Biochemist: The target is a GAF domain-containing protein from Variovorax: MPQTIEALLADQGAQAVLAYLNARVPHRYTGIYKIRSDLVTSLYLHDKQGELIPENIAVVPFEASICPFVLRDGWFRTDDSSVDERFATHPGRDYTISYHGVPLLNASGAVAGTLCHFNFTAVPLPDDEFELLHQAALSLQVKLADVLG

The starting design is a 68-residue minibinder: NKKEEEIEKILEEIETLIEQMSYPIALAIKNLKSGKLTKQGLKVMIKQMKFVARRLGKAIEKLEEVLQ

Where do they meet?

Structural biologist: Two binder helices cover the target's helix around Leu138, its strand residues Pro103 and Leu105, the loop from Asn106 to Val111, and the stretch from Leu71 to Trp75. Every structure and binding outcome here comes from computation rather than experiment.

Biochemist: Take the binder edits K30E+N31G+V52I. Lys30 grazes target Ala107, Asn31 hydrogen-bonds to the target's Ser108 backbone, and Val52 brushes target Leu138. Is this predicted to improve on the start?

Structural biologist: No, it's a step backward, with no reliable pose, so the start remains the running best. Glycine cannot make Asn31's side-chain bond, which may contribute, but the edits aren't separated.

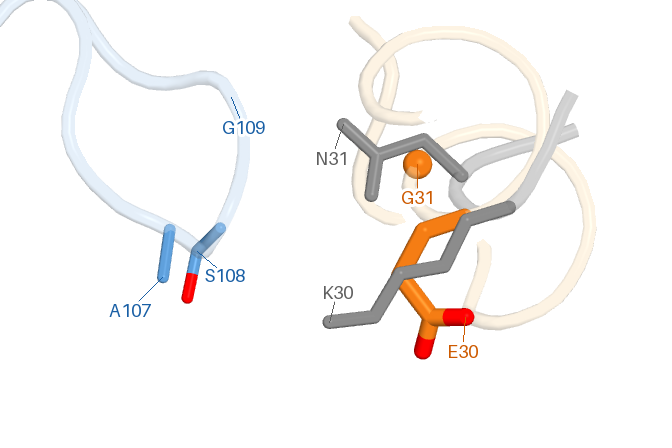
K30E+N31G laid onto the earlier pose, with old side chains gray, new ones orange, and target Ala107, Ser108 and Gly109 blue. Throughout, dashed lines are the polar contacts of just the one model drawn; some don't hold up in repeat predictions, and the text doesn't count them.

Biochemist: Binder Gly41 just reaches target Gly109. What does G41N do to predicted affinity?

Structural biologist: Raises it, and the edit is kept. Asn41 hydrogen-bonds to the target's Gly109 backbone and rests against its Ala110. An amide suits exposed loop backbone, apparently outweighing the packing lost between binder Val44 and target Leu105, and between binder Lys47 and target Gly74.

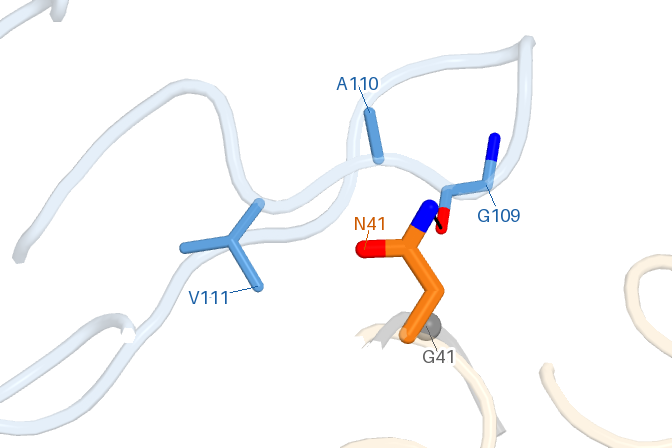
G41N beside target Gly109, Ala110 and Val111.

Biochemist: Binder Val44 sits against target Pro103 and Val111, while binder Arg55 forms a salt bridge with target Glu131 and leans on Gln135. Would V44A+R55E hurt the modelled grip?

Structural biologist: Yes, badly, and no dependable pose emerges. Alanine probably underfills a hydrophobic patch, and glutamate may repel target Glu131.

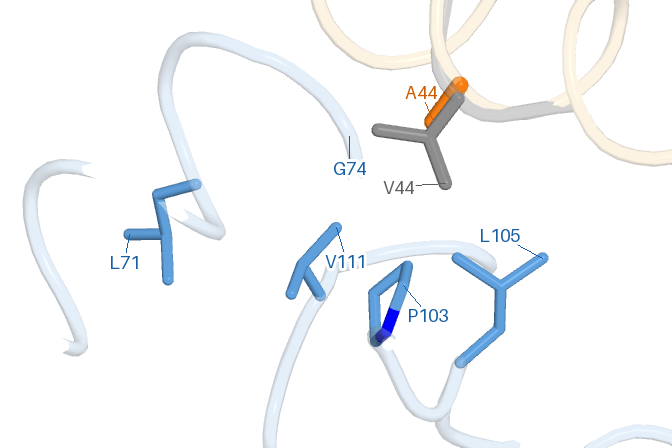
V44A laid onto the earlier pose, near target Pro103, Leu105 and Val111.

Biochemist: Binder Tyr23 lies on target Gln141 and Val142. Is Y23E predicted to bind worse than the running best?

Structural biologist: Yes, far worse, and the binder's placement becomes uncertain. The broad ring likely covers nonpolar surface that a short, charged side chain suits poorly.

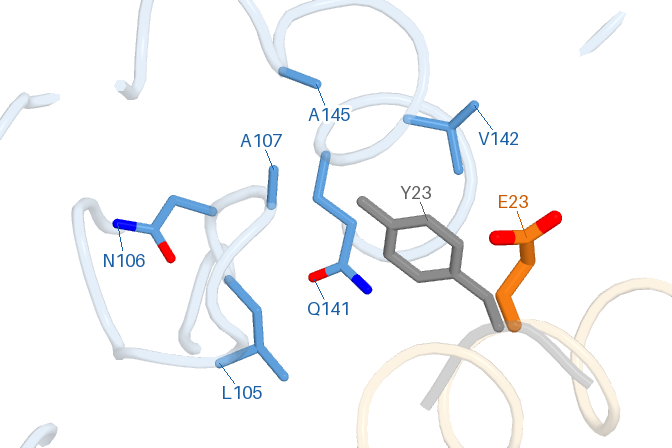
Y23E near target Leu105, Gln141 and Val142.

Biochemist: In Q20N+L27M+L42F, the original Gln20 touches target Leu138 and hydrogen-bonds to Ser139, Leu27 meets target Leu105 and Gly109, and Leu42 has no lasting target contact. Is an improvement predicted?

Structural biologist: No, a step backward, without a convincing pose. Asparagine may be too short to reach target Ser139, though either other edit could disturb packing.

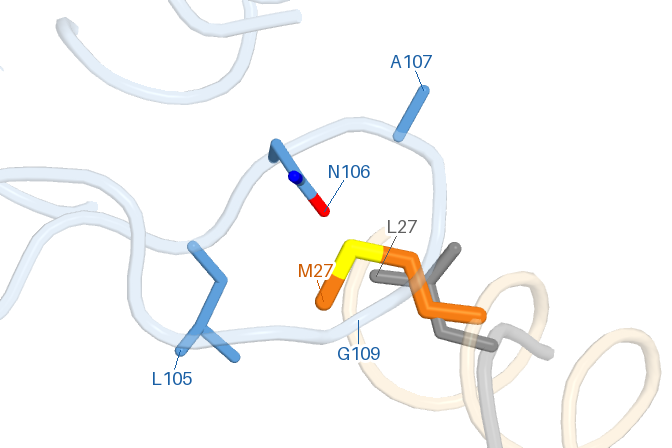
L27M near target Leu105, Ala107 and Gly109.

Biochemist: Binder Asn41 holds the target loop at Gly109 and Ala110. Binder Arg55 pairs with target Glu131, which binder Lys58 only skims. What does N41D+R55K+K58E do to computed affinity?

Structural biologist: Reduces it sharply, leaving the pose unresolved. Aspartate lacks asparagine's hydrogen-bond donor, and Glu58 could bring like charge near target Glu131. Both are plausible causes, but neither is isolated.

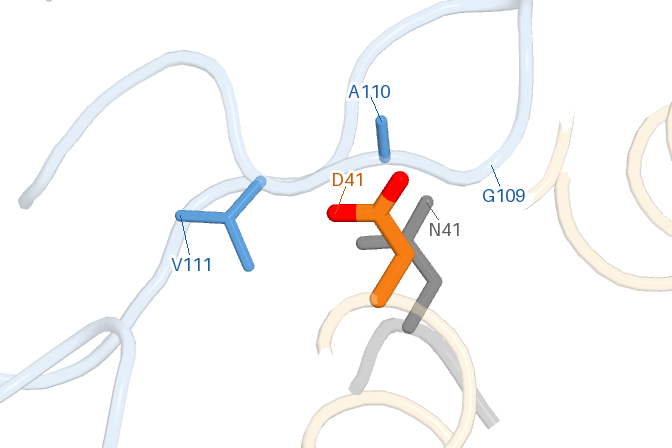
N41D near target Gly109, Ala110 and Val111.

Biochemist: Binder Phe51 nestles among target Glu131, His134, Gln135 and Leu138, beside binder Arg55's salt bridge. Would F51I+R55V hurt the predicted grip?

Structural biologist: Yes, severely, and there is no trustworthy pose. Isoleucine probably cannot span that helix face as a ring does, although the arginine goes too.

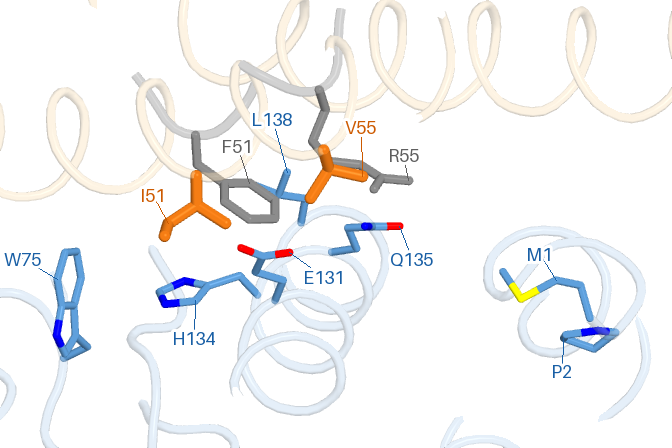
F51I+R55V near target Glu131, His134, Gln135 and Leu138.

Biochemist: Binder Ile7 makes no steady target contact, and Thr16 grazes target Glu6. Is I7M+T16I expected to bind worse?

Structural biologist: No, better, and both edits carry forward. Ile16 packs against target Pro2, Gln3 and Glu6, while Met7 stays off the interface. The larger nonpolar surface at 16 is the likelier cause, even though binder Asn41 loses its hydrogen bond.

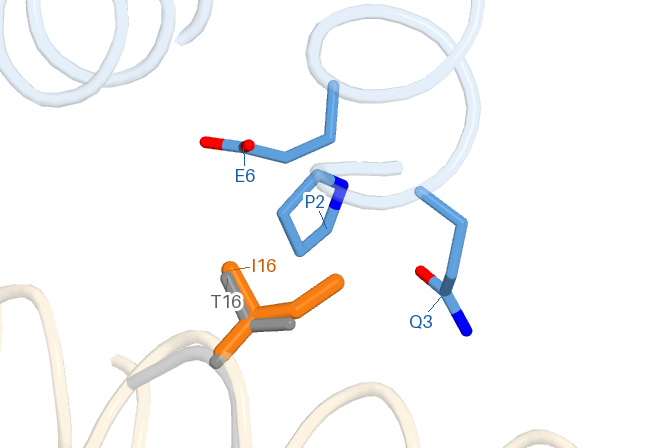
T16I beside target Pro2, Gln3 and Glu6.

Biochemist: Binder Lys9 bonds through its backbone to target Gln3, Ile29 has no regular target partner, and Met45 rests on target Gly109. Is K9E+I29V+M45I a predicted improvement?

Structural biologist: No, a step backward. Glu9 touches target Met1, Val29 stays clear, and Ile45 only brushes target Leu105 and Gly109. Binder Glu19 also comes close to target Glu6, so looser packing and charge repulsion may both contribute.

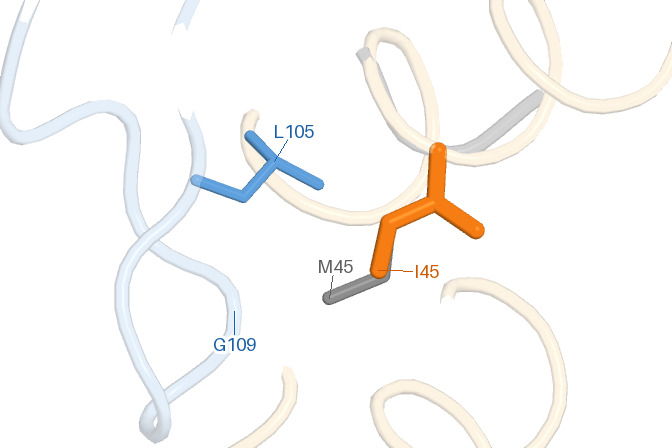
M45I near target Leu105 and Gly109.

Biochemist: Q20E+F51R replaces the glutamine bonded to target Ser139 and the ring against target His134, both of which also touch Leu138. What happens to predicted affinity?

Structural biologist: It falls steeply, with no settled pose. Burying charges beside the target's hydrophobic Leu138 is probably costly, though I can't divide the blame.

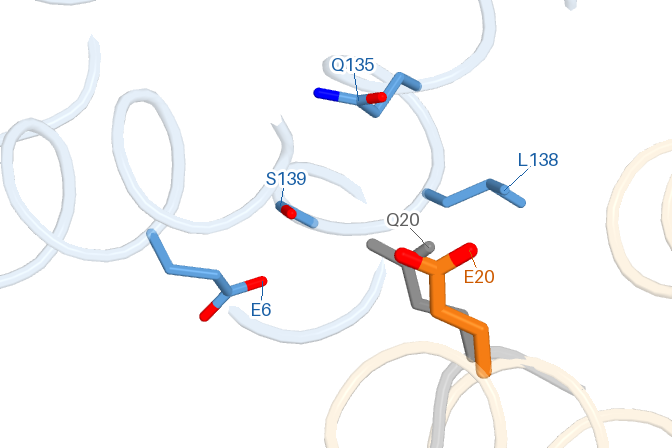
Q20E laid onto the earlier pose, near target Glu6, Leu138 and Ser139.

Biochemist: Binder Met7 is off the interface, Val44 contacts target Pro103 and Val111, and Arg54 forms a salt bridge with target Glu131. Would M7I+V44I+R54K hurt the modelled grip?

Structural biologist: Yes, greatly. Ile7 stays clear, Ile44 keeps valine's partners and adds target Gly74, and Lys54 scarcely reaches target Glu131. The lost salt bridge or crowding at 44 may matter, conservative as these edits look.

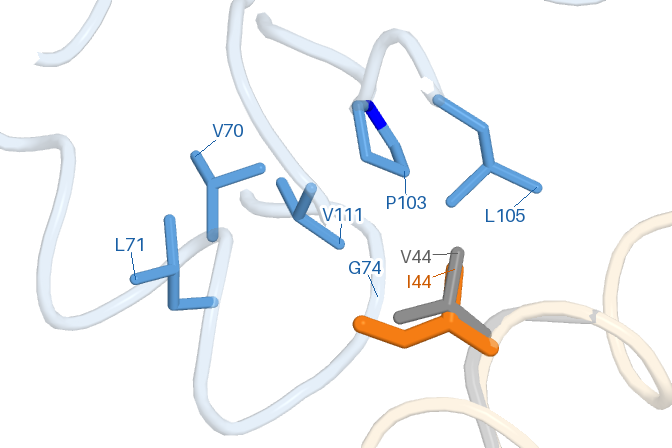
V44I near target Gly74, Pro103 and Val111.

Biochemist: Consider N41M+Q48W+R54K. Asn41 touches target Ala110, Gln48 packs against target Leu105 and Leu138 while hydrogen-bonding to Gln141, and Arg54 pairs with target Glu131. Is predicted binding worse?

Structural biologist: Yes, much worse, and the binder can't be placed reliably. Tryptophan may be too bulky for glutamine's slot, though the other edits could share responsibility.

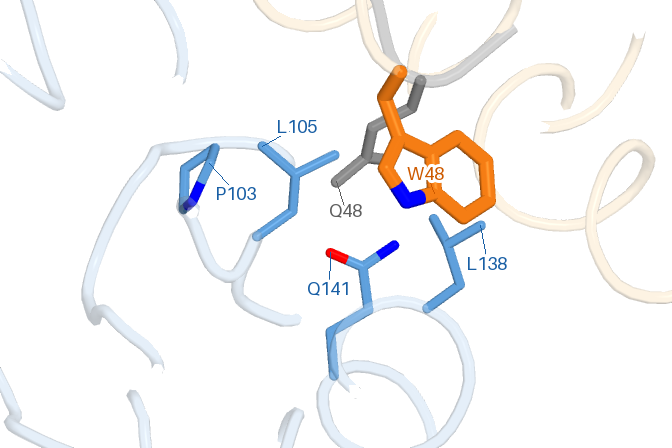
Q48W laid onto the earlier pose, near target Leu105, Leu138 and Gln141.

Biochemist: Binder Lys9 has its backbone bond to target Gln3, and Lys36 sits in a binder loop without steady target contact. Is K9E+K36E predicted to improve on the running best?

Structural biologist: Yes, and both edits stay. Glu9 keeps the backbone bond, and Glu36 finds no partner. The contacts don't explain the gain, though the shift in overall charge might.

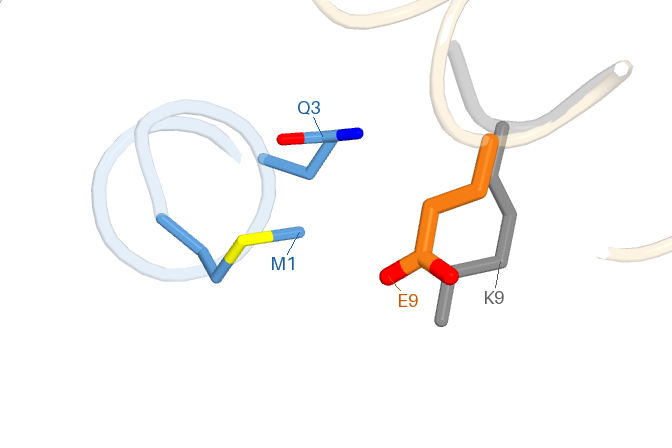
K9E beside target Met1 and Gln3.

Biochemist: Binder Ile18 and Ala26 lack steady target contacts, while Val52 skims target Leu138. What does I18T+A26N+V52I do to computed affinity?

Structural biologist: Raises it, making this the running best. Ile52 now packs against target Leu138, while Thr18 and Asn26 stay clear. Binder Gln20 gains a hydrogen bond to target Glu6, and binder Tyr23 bonds to the target backbone at Leu105 and Asn106. Isoleucine's extra carbon may fill a gap, but V52I also appears in the weaker K30E+N31G+V52I design, so the credit belongs to the combination.

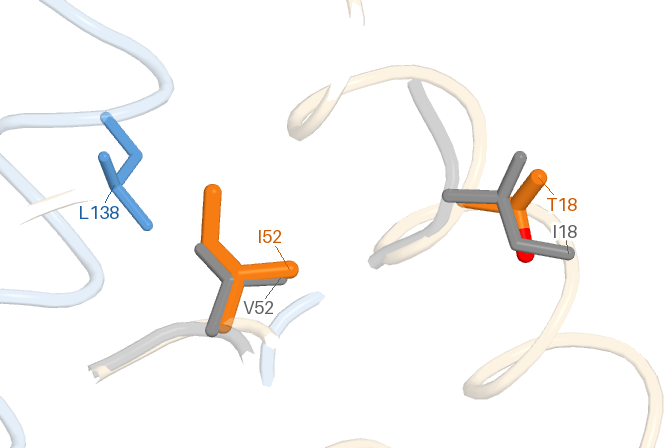
V52I+I18T, with target Leu138.

Biochemist: Binder Met45 covers target Gly109, and Gln48 engages target Leu105, Leu138 and Gln141. Would M45G+Q48V hurt the predicted grip?

Structural biologist: Yes, drastically, with no credible pose. Both side chains shrink, valine cannot make glutamine's hydrogen bond, and glycine tends to loosen helices. Together they probably hollow out the interface.

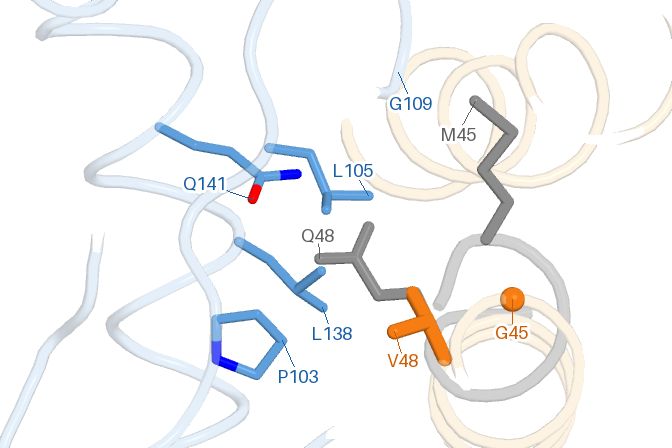
M45G+Q48V near target Leu105, Gly109, Leu138 and Gln141.

Biochemist: M45I+A53S changes that same methionine on target Gly109, plus an alanine with no steady target contact. Is it expected to bind worse?

Structural biologist: Yes, far worse. Ile45 merely grazes target Leu105 and Gly109, and Ser53 stays clear. Binder Tyr23 loses its bonds to the target backbone, and binder Gln40 stops packing against target Leu71. New contacts, from binder Leu27 to target Ala107 and binder Lys58 to target Glu131, apparently cannot compensate.

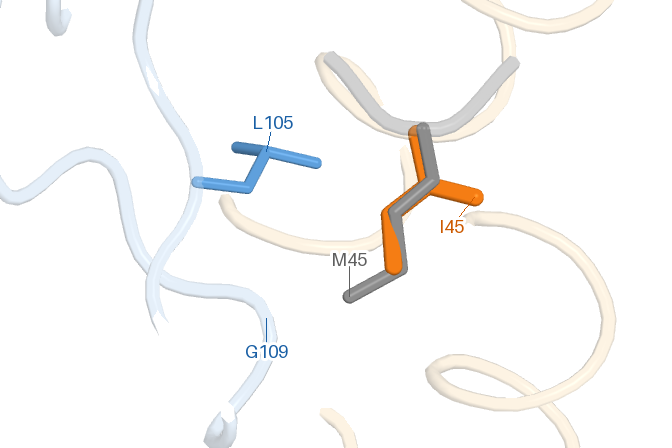
M45I beside target Leu105 and Gly109.

Biochemist: In the running best, binder Arg55 hydrogen-bonds to target Gln135. Is R55Q a predicted improvement?

Structural biologist: No, roughly equal, so arginine stays. Gln55 lightly touches target Glu131 and Gln135, while binder Lys58 gains a salt bridge to that glutamate, perhaps offsetting the lost bond. Arginine itself seems dispensable here, so its removal alone may not explain the earlier losses.

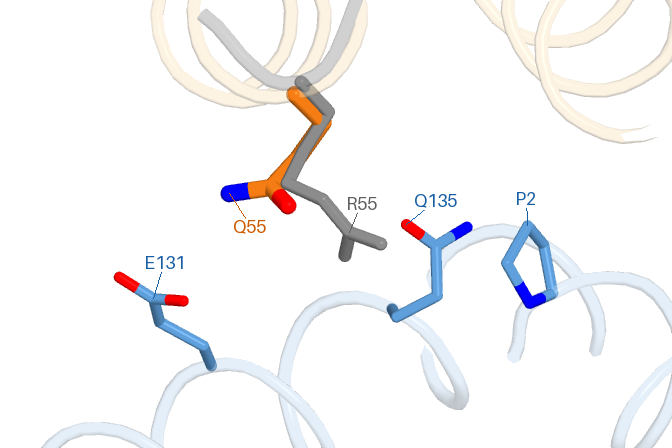
R55Q near target Glu131 and Gln135.

Biochemist: Binder Glu9 bonds through its backbone to target Gln3, Leu27 meets target Leu105 and Gly109, and Val44 sits on target Pro103, Leu105 and Val111. What does E9G+L27Y+V44Y do to modelled affinity?

Structural biologist: Reduces it greatly. Tyr27 keeps leucine's partners, but Tyr44 lies against target Trp75, Pro103 and His134, hydrogen-bonding to the histidine. The pose shifts, and binder Gly9, Glu13 and Ile16 lose contacts with the target's N-terminal end. Added bulk may lever the binder out of position, despite fresh packing elsewhere.

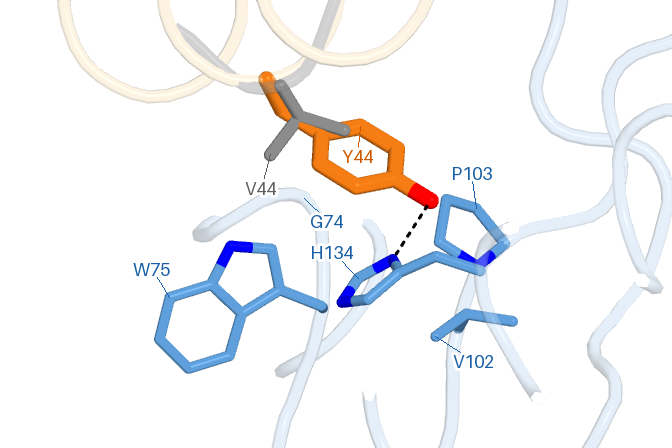
V44Y with the old binder laid onto the new pose, near target Trp75, Pro103 and His134.

Biochemist: Would M45I alone, replacing the methionine against target Gly109, hurt the predicted grip?

Structural biologist: Yes, it weakens predicted binding. Ile45 hardly reaches target Leu105 and Gly109. Some packing appears nearby, but binder Tyr23 loses its bond to target Asn106, binder Asn41 its restored bond to target Gly109, and binder Gln40 its packing against target Leu71. This isolates the edit, and suggests that long, flexible methionine fits the loop better than a shorter, branched side chain.

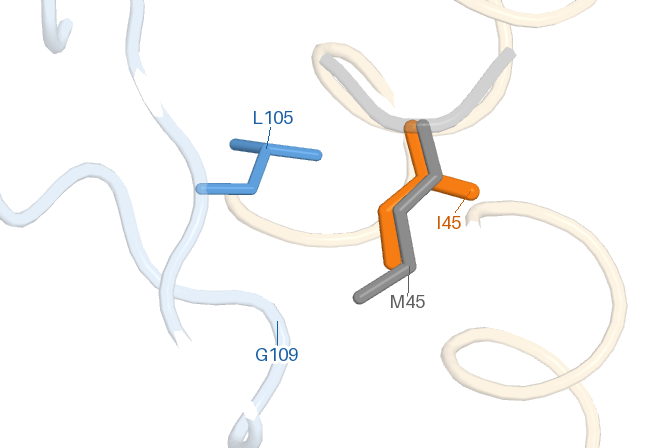
M45I with target Leu105 and Gly109.

Biochemist: Which design comes out best overall?

Structural biologist: The one carrying I7M+K9E+T16I+I18T+A26N+K36E+G41N+V52I. It has a confidently modelled interface and is predicted to bind far better than the start: NKKEEEMEEILEEIEILTEQMSYPINLAIKNLKSGELTKQNLKVMIKQMKFIARRLGKAIEKLEEVLQ

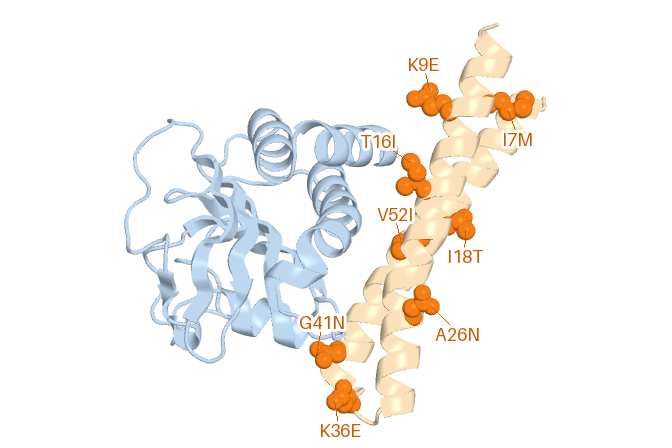
The whole final complex, with the target pale blue, the binder pale orange, and side chains that differ from the start as orange spheres.

Biochemist: So what does this target want from a binder?

Structural biologist: The predictions favor a snug, uncharged center over target Leu105 and Leu138. On the binder, that means aromatic rings at 23 and 51, glutamines that both pack and hydrogen-bond at 20 and 48, leucine at 27, compact valine at 44 and flexible methionine at 45. Around that center, they favor asparagine at 41 for the target's loop backbone, isoleucine at 16 for its N-terminal helix, and isoleucine at 52 against its Leu138. Single edits support Tyr23, Asn41 and Met45, while the rest is inferred from contacts and combined edits. Position 55 accepts glutamine as well as arginine.

The predictions argue against glutamate at 23 and isoleucine at 45. Less directly, they also disfavor new charges at 20 and 51, acidic side chains facing target Glu131, and either shrinking or enlarging the side chains at 44 and 48.